Target, RNA polymerase subunit sigma-70 from Zavarzinia (possibly just one domain): MSAAAGTAVITALLPVLRRFARKLAGSAAEGDDLLQESCERMLKYLRRTPEAEIGRAWCYAVVRNCWVDLHRRRSRHAAFTRPLAEDEDIDSLHTINAPDLHFDDIWRHVDRLPPIHRETILLCCIEDLSSEEAAAVLDVPAGTVRSRLARAKLALADAIGVEVSHG

Starting minibinder, 73 residues: MDPEDEVDAIHLLALIRAGSPEERIAFAADYFRDAFRPALADPRERARLFRALLRRGYTRDEIREIFERARRR

Modelled complex:
């Protein structure tokens, strides 16, 4: 694949990559910064390897790996400089009444998930990647993605306070 | 909140609650009624919401069912 063709792939994906970056980072401002850094990494890679073939799973992987770097730094900062979470009432309340669901609360619960569950939910449920595509993004077997997704759904349902059907 | 974020949240809620494709549609329709019932009267909003549900993998028949159920009392 030529560098021009690779750049065209990235450009075509920007709207969905922006959505993913924003939800992964938890705000529009932080998500846009994440996307900018990710695009810089993608373009540097294409310059170094102009014959490389890239697809959407690779682009999502670059964004996710950027986020992992930033998340690790933010987690360390939170431990040292901000000992009390702004959402203390949410942390101490494990149940939200299902009849009065507020969509901002849903996204807040997603933001509070452990990173392993959060990234799996975002890739599979919001970005609609297949188990195989998400496996490529996360560098794990597809079976691992399926098991993580099942656990992540249960964790989110418990956090929100909604019932899960047994099927 | 951006209406696209609400559609994403509804899709997510339906996915985590449902044990079957039929249940996913039923949950989605209930949440969609609560969030978007008035918007379904506006053809431009209906078209935008239709595209959002297509993006989430709903079929045309499923979206028609969601809209139909969301309009009922």
């Amino acid at each position: 694949m030529s560098a021009a063709a690779g750049t065209a792939v990235i450009t075509a994906l920007l709207p969905v990559l922006r959505r993913f970056a924003r939800k992964l980072a938890g705000s529009a401002a932080e998500g846009d910064d994440l996307l900018q850094e990710s695009c810089e990494r993608m373009l540097k890679y294409l310059r170094r390897t102009p014959e490389a073939e890239i697809g959407r799973a690779w682009c999502y992987a670059v964004v996710r790996n950027c986020w992992v770097d930033l998340h690790r730094r933010r987690s360390r900062h939170a431990a040292f400089t901000r000992p009390l979470a702004e959402d203390e009432d949410i942390d101490s309340l494990h149940t939200i009444n299902a009849p009065d669901l507020h969509f901002d609360d849903i996204w807040r619960h997603v933001d509070r998930l452990p990173p392993i569950h959060r990234e799996t939910i975002l890739l599979c449920c919001i970005e609609d990647l297949s188990s195989e595509e998400a496996a490529a993004v996360l560098d794990v077997p597809a079976g691992t993605v399926r098991s993580r997704l099942a656990r992540a759904k249960l964790a989110l349902a418990d956090a929100i306070g909604v019932e899960v059907s047994h099927g | 909140m951006d209406p696209e974020d609400e559609v994403d949240a509804i899709h997510l809620l339906a996915l985590i609650r449902a044990g079957s494709p039929e249940e996913r549609i039923a949950f989605a329709a209930d949440y969609f009624r609560d969030a978007f019932r008035p918007a379904l009267a506006d053809p431009r909003e209906r078209a935008r919401l239709f595209r959002a549900l297509l993006r989430r993998g709903y079929t045309r028949d499923e979206i028609r069912e969601i809209f139909e159920r969301a309009r009922r009392r």

The site was a largely helical, hydrophobic surface including target Phe103, Trp107, Cys125 and Leu156, bordered by Lys23 and a loop around Ser165. The binder laid its first helix across it. All structures and binding effects here were computed, and none was tested experimentally. Each variant was made from the baseline, the best design up to then, and compared with it. Edited residues are always the binder's.

The first variant combined Asp8Trp, Leu12Tyr and Ala35Leu. Asp8 had paired with target Lys23, Leu12 had nestled among target Trp107, Ile121, Cys125 and Leu156, and Ala35 had touched target Phe103. The result was a large predicted loss, with no reliable binding pose. Crowding and the removal of a salt bridge were both plausible causes.

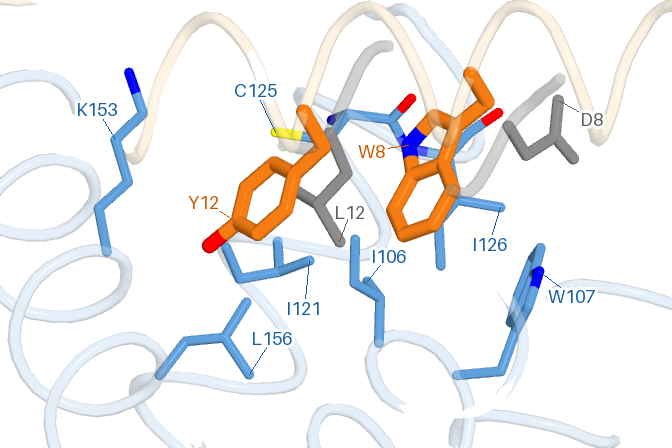
Leu12Tyr and Asp8Trp near target Trp107, Cys125 and Leu156, with old side chains gray, new ones orange and target residues blue. Each close-up shows one of several predicted models, with close polar atoms joined by dashes; the text goes by what most predictions agree on, which may be fewer bonds.

Next came Glu6Leu, Leu12Phe and Phe27Tyr. Glu6 had rested on target Phe103, Leu12 had filled its hydrophobic niche, and Phe27 had grazed target Ser165. This scored far below the baseline and could not be placed convincingly. Both aromatics tried at 12 may have been too bulky, though neither was tested alone.

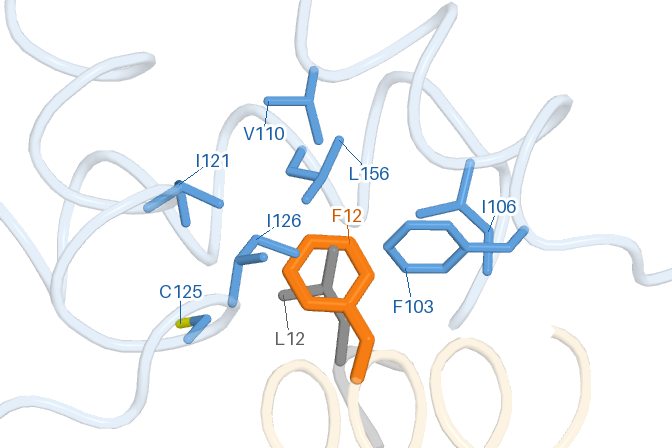
Leu12Phe among target Ile121, Cys125 and Leu156.

Glu6Gln, His11Asn and Glu23Asn altered the contact with target Phe103 and hydrogen bonds to the target's Cys125 backbone and Ser165, respectively. The variant was a poorer predicted binder. Gln6 and Asn23 kept their contacts, but Asn11 hardly reached Cys125, suggesting that the shorter side chain mattered.

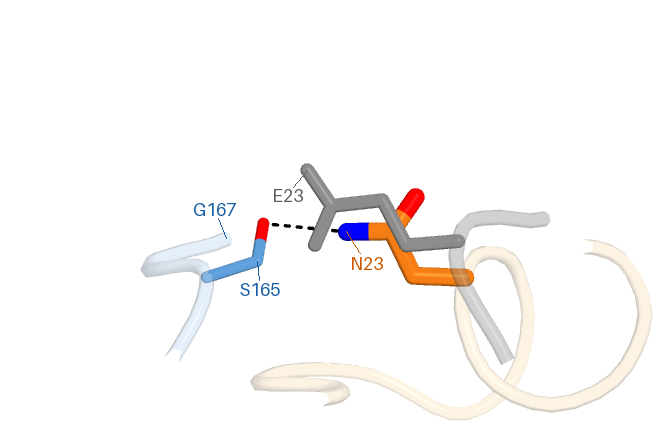
Glu23Asn beside target Ser165 and Gly167.

Asp5Val, Arg17Asn and Glu23Tyr replaced three charged residues. Asp5 had formed a salt bridge with target Lys23, Arg17 had held the target's loop from Val162 to Ser165, and Glu23 had bonded to that serine. The set was predicted to be very damaging. The pose was uncertain, perhaps because anchors at both ends of the helix changed together.

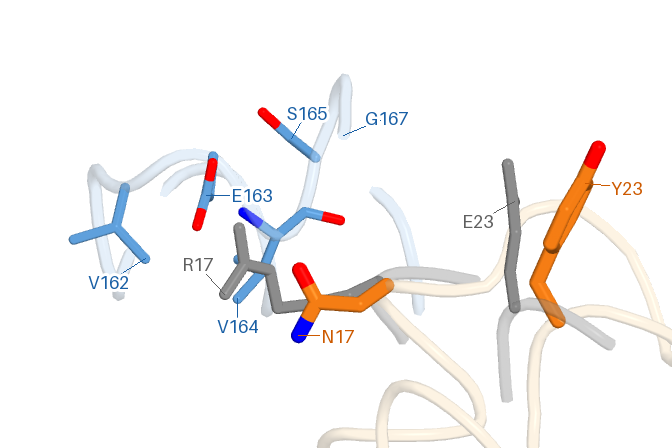
Arg17Asn and Glu23Tyr along target Val162 to Ser165.

Met1Tyr, Asp8Arg and Arg17Ile followed. Met1 had covered target Phe103, Asp104 and Trp107, while Asp8 and Arg17 had engaged the target's Lys23 and loop. By the score this was far inferior, and no dependable complex emerged. Arg8 could have repelled Lys23, and isoleucine offered no side-chain hydrogen bonds.

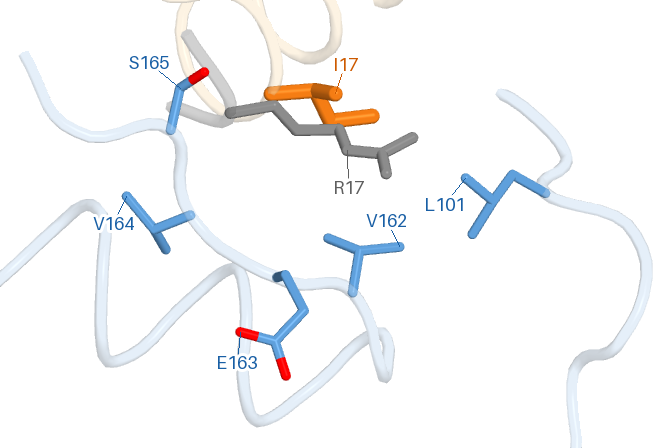
Arg17Ile near target Val162, Glu163 and Ser165.

In the variant with Ile16Val, Glu23Tyr and Arg56Ala, the old residues had respectively lain against target Lys153, Leu156 and Ala157, bonded to target Ser165, and sat near the like-charged target Arg19. Predicted binding fell sharply, leaving the pose unresolved. Any relief of repulsion may have been outweighed by looser packing at 16 or bulk at 23.

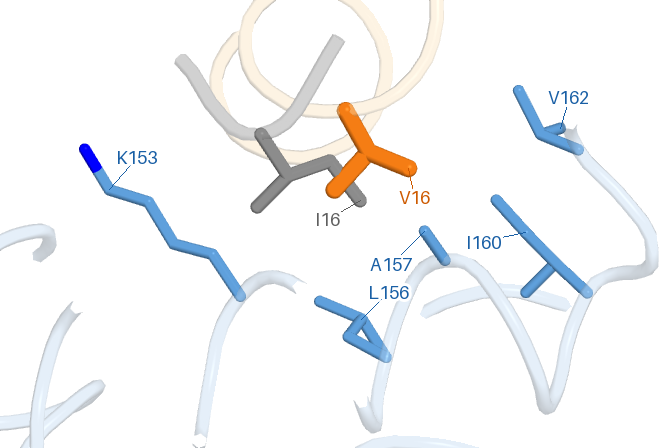
Ile16Val against target Lys153, Leu156 and Ala157.

Glu23Gln, Ala35Met and Arg56Lys changed the residues facing target Ser165, Phe103 and Arg19. They were predicted to be tolerated, scoring about level, and were not kept. Lys56 bonded to the target's Ile126 backbone and Asp128, and Met35 stayed on Phe103. Gln23 lost its hydrogen bond, however, and binder Leu12 and Tyr31 each lost a contact, so the effects may have cancelled.

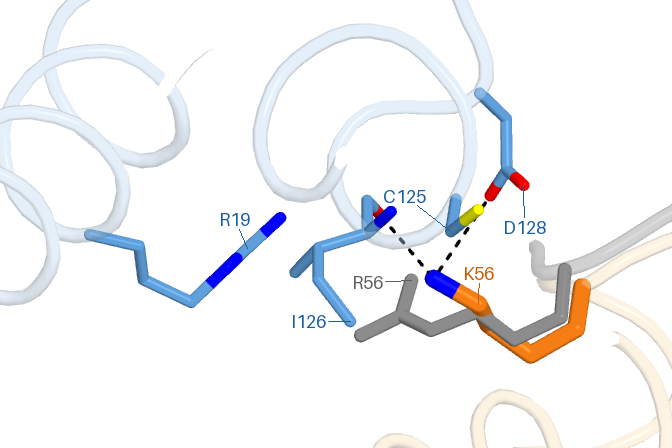
Arg56Lys with target Arg19, Ile126 and Asp128.

Then came Pro3Leu, Glu6Gln and Phe27Tyr. Pro3 had made no lasting contact, Glu6 had leaned on target Phe103, and Phe27 had brushed target Ser165. The combination was predicted to be advantageous and became the baseline. Tyr27 hydrogen-bonded to Ser165, Gln6 stayed on Phe103, and Leu3 made no steady contact. The added hydroxyl may have helped, but both Tyr27 and Gln6 had also appeared in losing variants, so the credit remained shared.

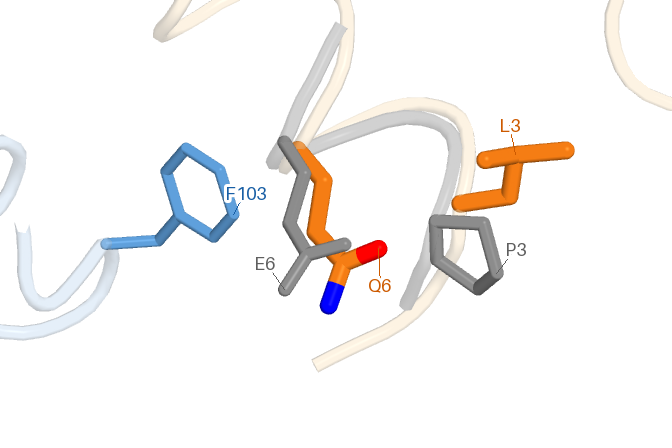
Glu6Gln and Pro3Leu, shown with target Phe103.

Met1Phe, Ala9Val and Leu15Met were all hydrophobic swaps. Met1 had spanned target Phe103, Asp104 and Trp107, Ala9 had sat against target Phe103, Ile106 and Trp107, and Leu15 had touched target Cys125. A much poorer predicted binder resulted. Phe1 retained only Asp104. Val9 and Met15 kept their partners, but binder Leu13 lost target Ile106 and Ile160, as though valine had propped the helix away.

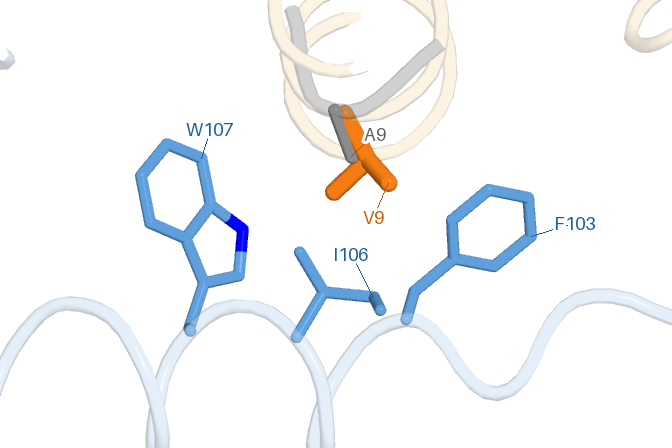
Ala9Val against target Phe103, Ile106 and Trp107.

Ala9Phe, Leu13Thr and Tyr31Trp revisited that patch, where Ala9 had adjoined target Trp107, Leu13 had met target Ile106 and Ile160, and Tyr31 had covered target Leu101. The predicted loss was large, and the model found no trustworthy pose. Phenylalanine probably overfilled a tight spot, while threonine offered less hydrophobic surface.

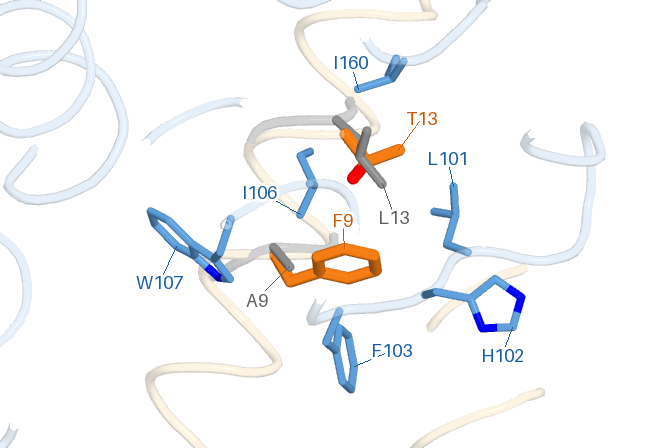
Ala9Phe and Leu13Thr near target Phe103, Ile106, Trp107 and Ile160.

Met1Asn, Asp5Arg and Ile10Ser replaced two residues that had packed against target Phe103 and, at 5, a partner of target Lys23. The variant scored well below the baseline. Asn1 disengaged, Ser10 only skimmed Phe103, and Arg5 put a positive charge beside Lys23. Lost packing and repulsion probably both contributed.

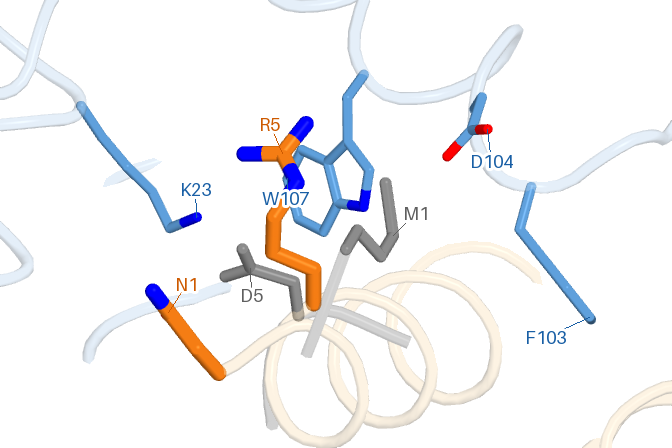
Asp5Arg and Met1Asn with target Lys23, Phe103, Asp104 and Trp107.

Asp8Ala, Leu15Met and Arg17Asp were tried together. In this baseline Asp8 had touched target Trp107 and Ile126, Leu15 target Cys125, and Arg17 the target's loop. They were predicted to be damaging. Met15 held its contact, Ala8 kept only Trp107, and Asp17 made none of arginine's hydrogen bonds. Binder Tyr27 also let go of target Ser165, so a looser hold on the loop was a likely cause.

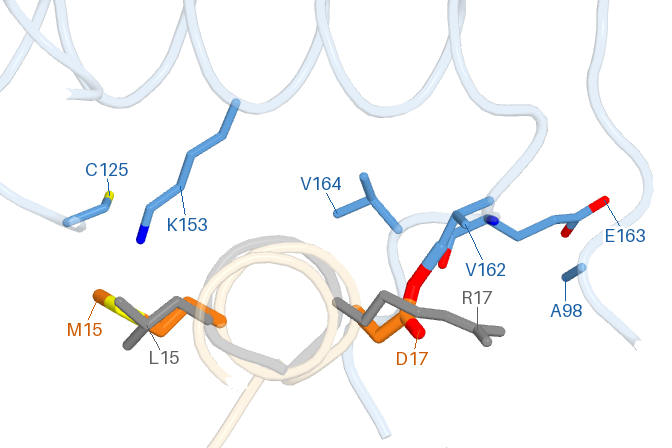
Arg17Asp and Leu15Met with target Cys125 and Val162 to Val164.

Leu15Lys came with Asp30Glu and Ala39Gln. Leu15 had rested on target Cys125, and the other two had made no steady contact. This was superior by the score, and all three edits were carried forward. Lys15 still packed against Cys125 while adding a hydrogen bond to the target's Cys124 backbone and a salt bridge to target Asp128. Binder His11 also engaged Asp128, although binder Leu12 lost target Ile121 and Cys125. With Glu30 and Gln39 still off the interface, lysine's long stem and charged tip were the likeliest explanation.

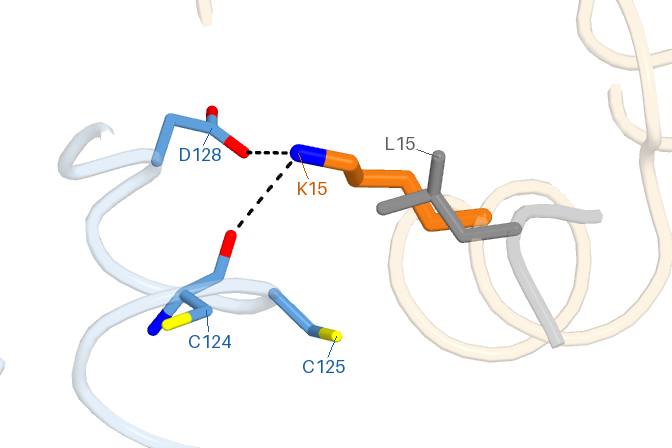
Leu15Lys beside target Cys124, Cys125 and Asp128.

Asp8Asn, Arg17Leu and Ala35Glu changed a salt bridge to target Lys23, the hold on the target's loop, and a contact with target Phe103. The outcome was a predicted loss. Asn8 lost Lys23, and Leu17 kept target Val162 and a backbone bond to target Ser165 but lost the bond to target Glu163. Glu35 still touched Phe103. The missing polar links could account for the decline.

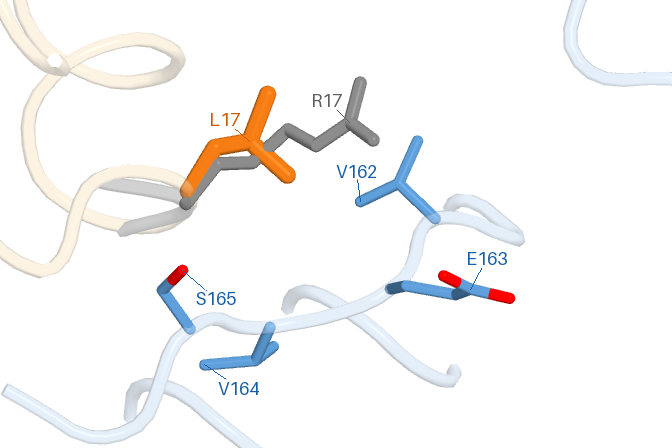
Arg17Leu along target Val162 to Ser165.

Gln6Ala, Ala9Pro and Ala18Arg altered two residues lying on target Phe103 and one that had grazed target Ser165. This was a far poorer predicted binder, with no credible pose. Proline lacks the amide hydrogen needed within a helix and probably distorted the main binding element.

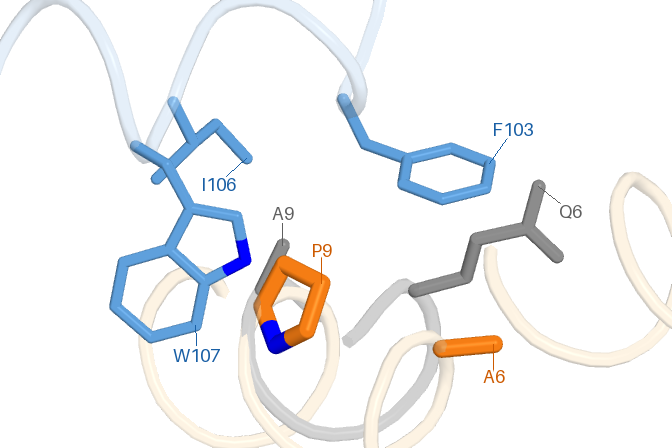
Ala9Pro and Gln6Ala near target Phe103, Ile106 and Trp107.

Lys15Trp, Ile16Phe and Gly19Asn were next. Lys15 had bonded to target Cys124 and Asp128, Ile16 had met target Lys153, Leu156 and Ala157, and Gly19 had skimmed target Ser165. The score dropped far below the baseline's. Trp15 traded its polar bonds for packing on target Leu149 and Lys153, Phe16 kept its partners, and Asn19 made no steady contact. Binder Arg17 lost two loop hydrogen bonds, perhaps because the added bulk shifted the helix.

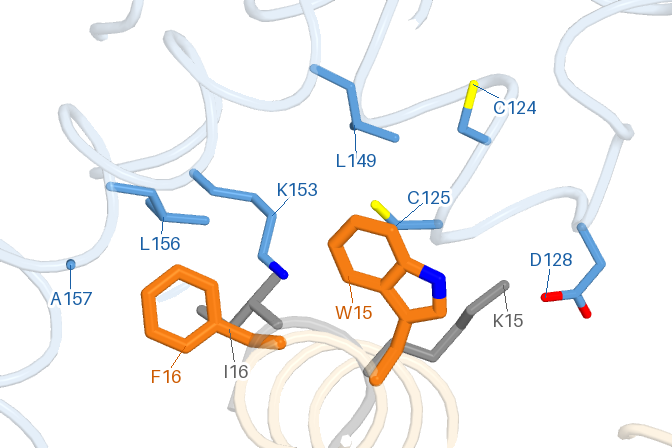
Ile16Phe and Lys15Trp with target Cys125, Asp128, Leu149, Lys153 and Leu156.

Met1Tyr, Gln6Ile and Lys15Asn replaced two residues on target Phe103 and the lysine paired with target Asp128. Together they were predicted to be highly damaging. Tyr1 and Ile6 kept the old contacts, and Asn15 hydrogen-bonded to Asp128 and the target's Cys125 backbone. Losing the charge pair probably hurt, but the contacts did not fully explain so large a drop.

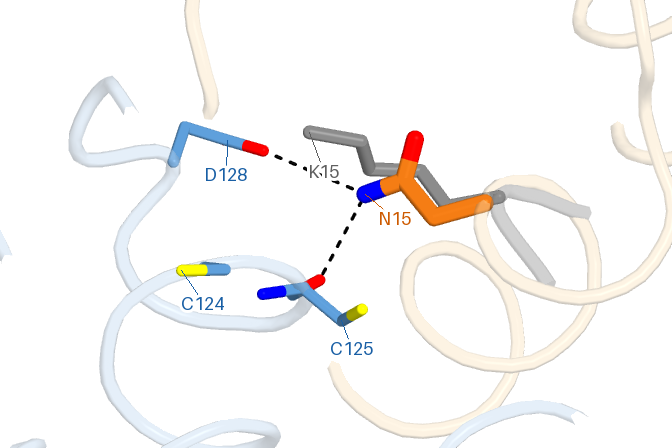
Lys15Asn with target Cys124, Cys125 and Asp128.

Gln6Lys, His11Asn and Ala35Pro changed two contacts with target Phe103 and the histidine bonded to target Asp128. The variant was markedly inferior by the score. Lys6 and Pro35 still touched Phe103, but both Asn11 and binder Arg56 were left without a link to Asp128. Proline may also have disturbed the binder's second helix.

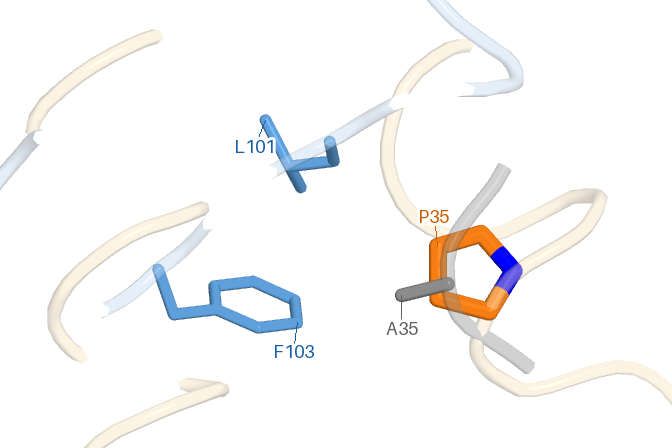
Ala35Pro near target Leu101 and Phe103.

The best design overall carried Pro3Leu, Glu6Gln, Leu15Lys, Phe27Tyr, Asp30Glu and Ala39Gln. It was a far better predicted binder than the start and had a confidently modelled interface, although Tyr27's hydrogen bond was no longer among its contacts.

Final sequence: MDLEDQVDAIHLLAKIRAGSPEERIAYAAEYFRDAFRPQLADPRERARLFRALLRRGYTRDEIREIFERARRR

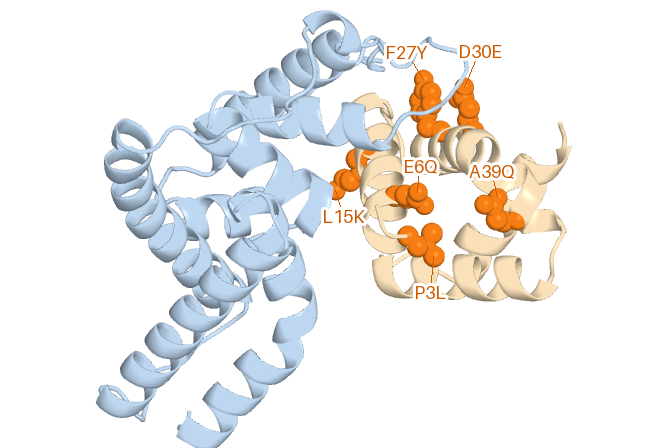
The final complex, with the target pale blue, the binder pale orange and side chains differing from the start as orange spheres.

Since edits always came in threes, the preferences at single positions were inferences. The predictions favored a snug hydrophobic face on the binder's first helix: a small Ala9 against target Phe103, Ile106 and Trp107, aliphatic residues at 10, 12, 13 and 16, and a flexible Met1. Binder Tyr31 and Ala35 supplied supporting contacts with target Leu101 and Phe103.

Around that face they favored matched polar groups: Asp5 and Asp8 for target Lys23, His11, Lys15 and a basic residue at 56 for target Asp128, and Arg17 and Glu23 for the target's Val162 to Ser165 loop. They disfavored anything larger than alanine at 9, aromatics at 12 or 16, positive charge facing target Lys23, shorter replacements at 11 or 17, and proline at helical positions 9 or 35.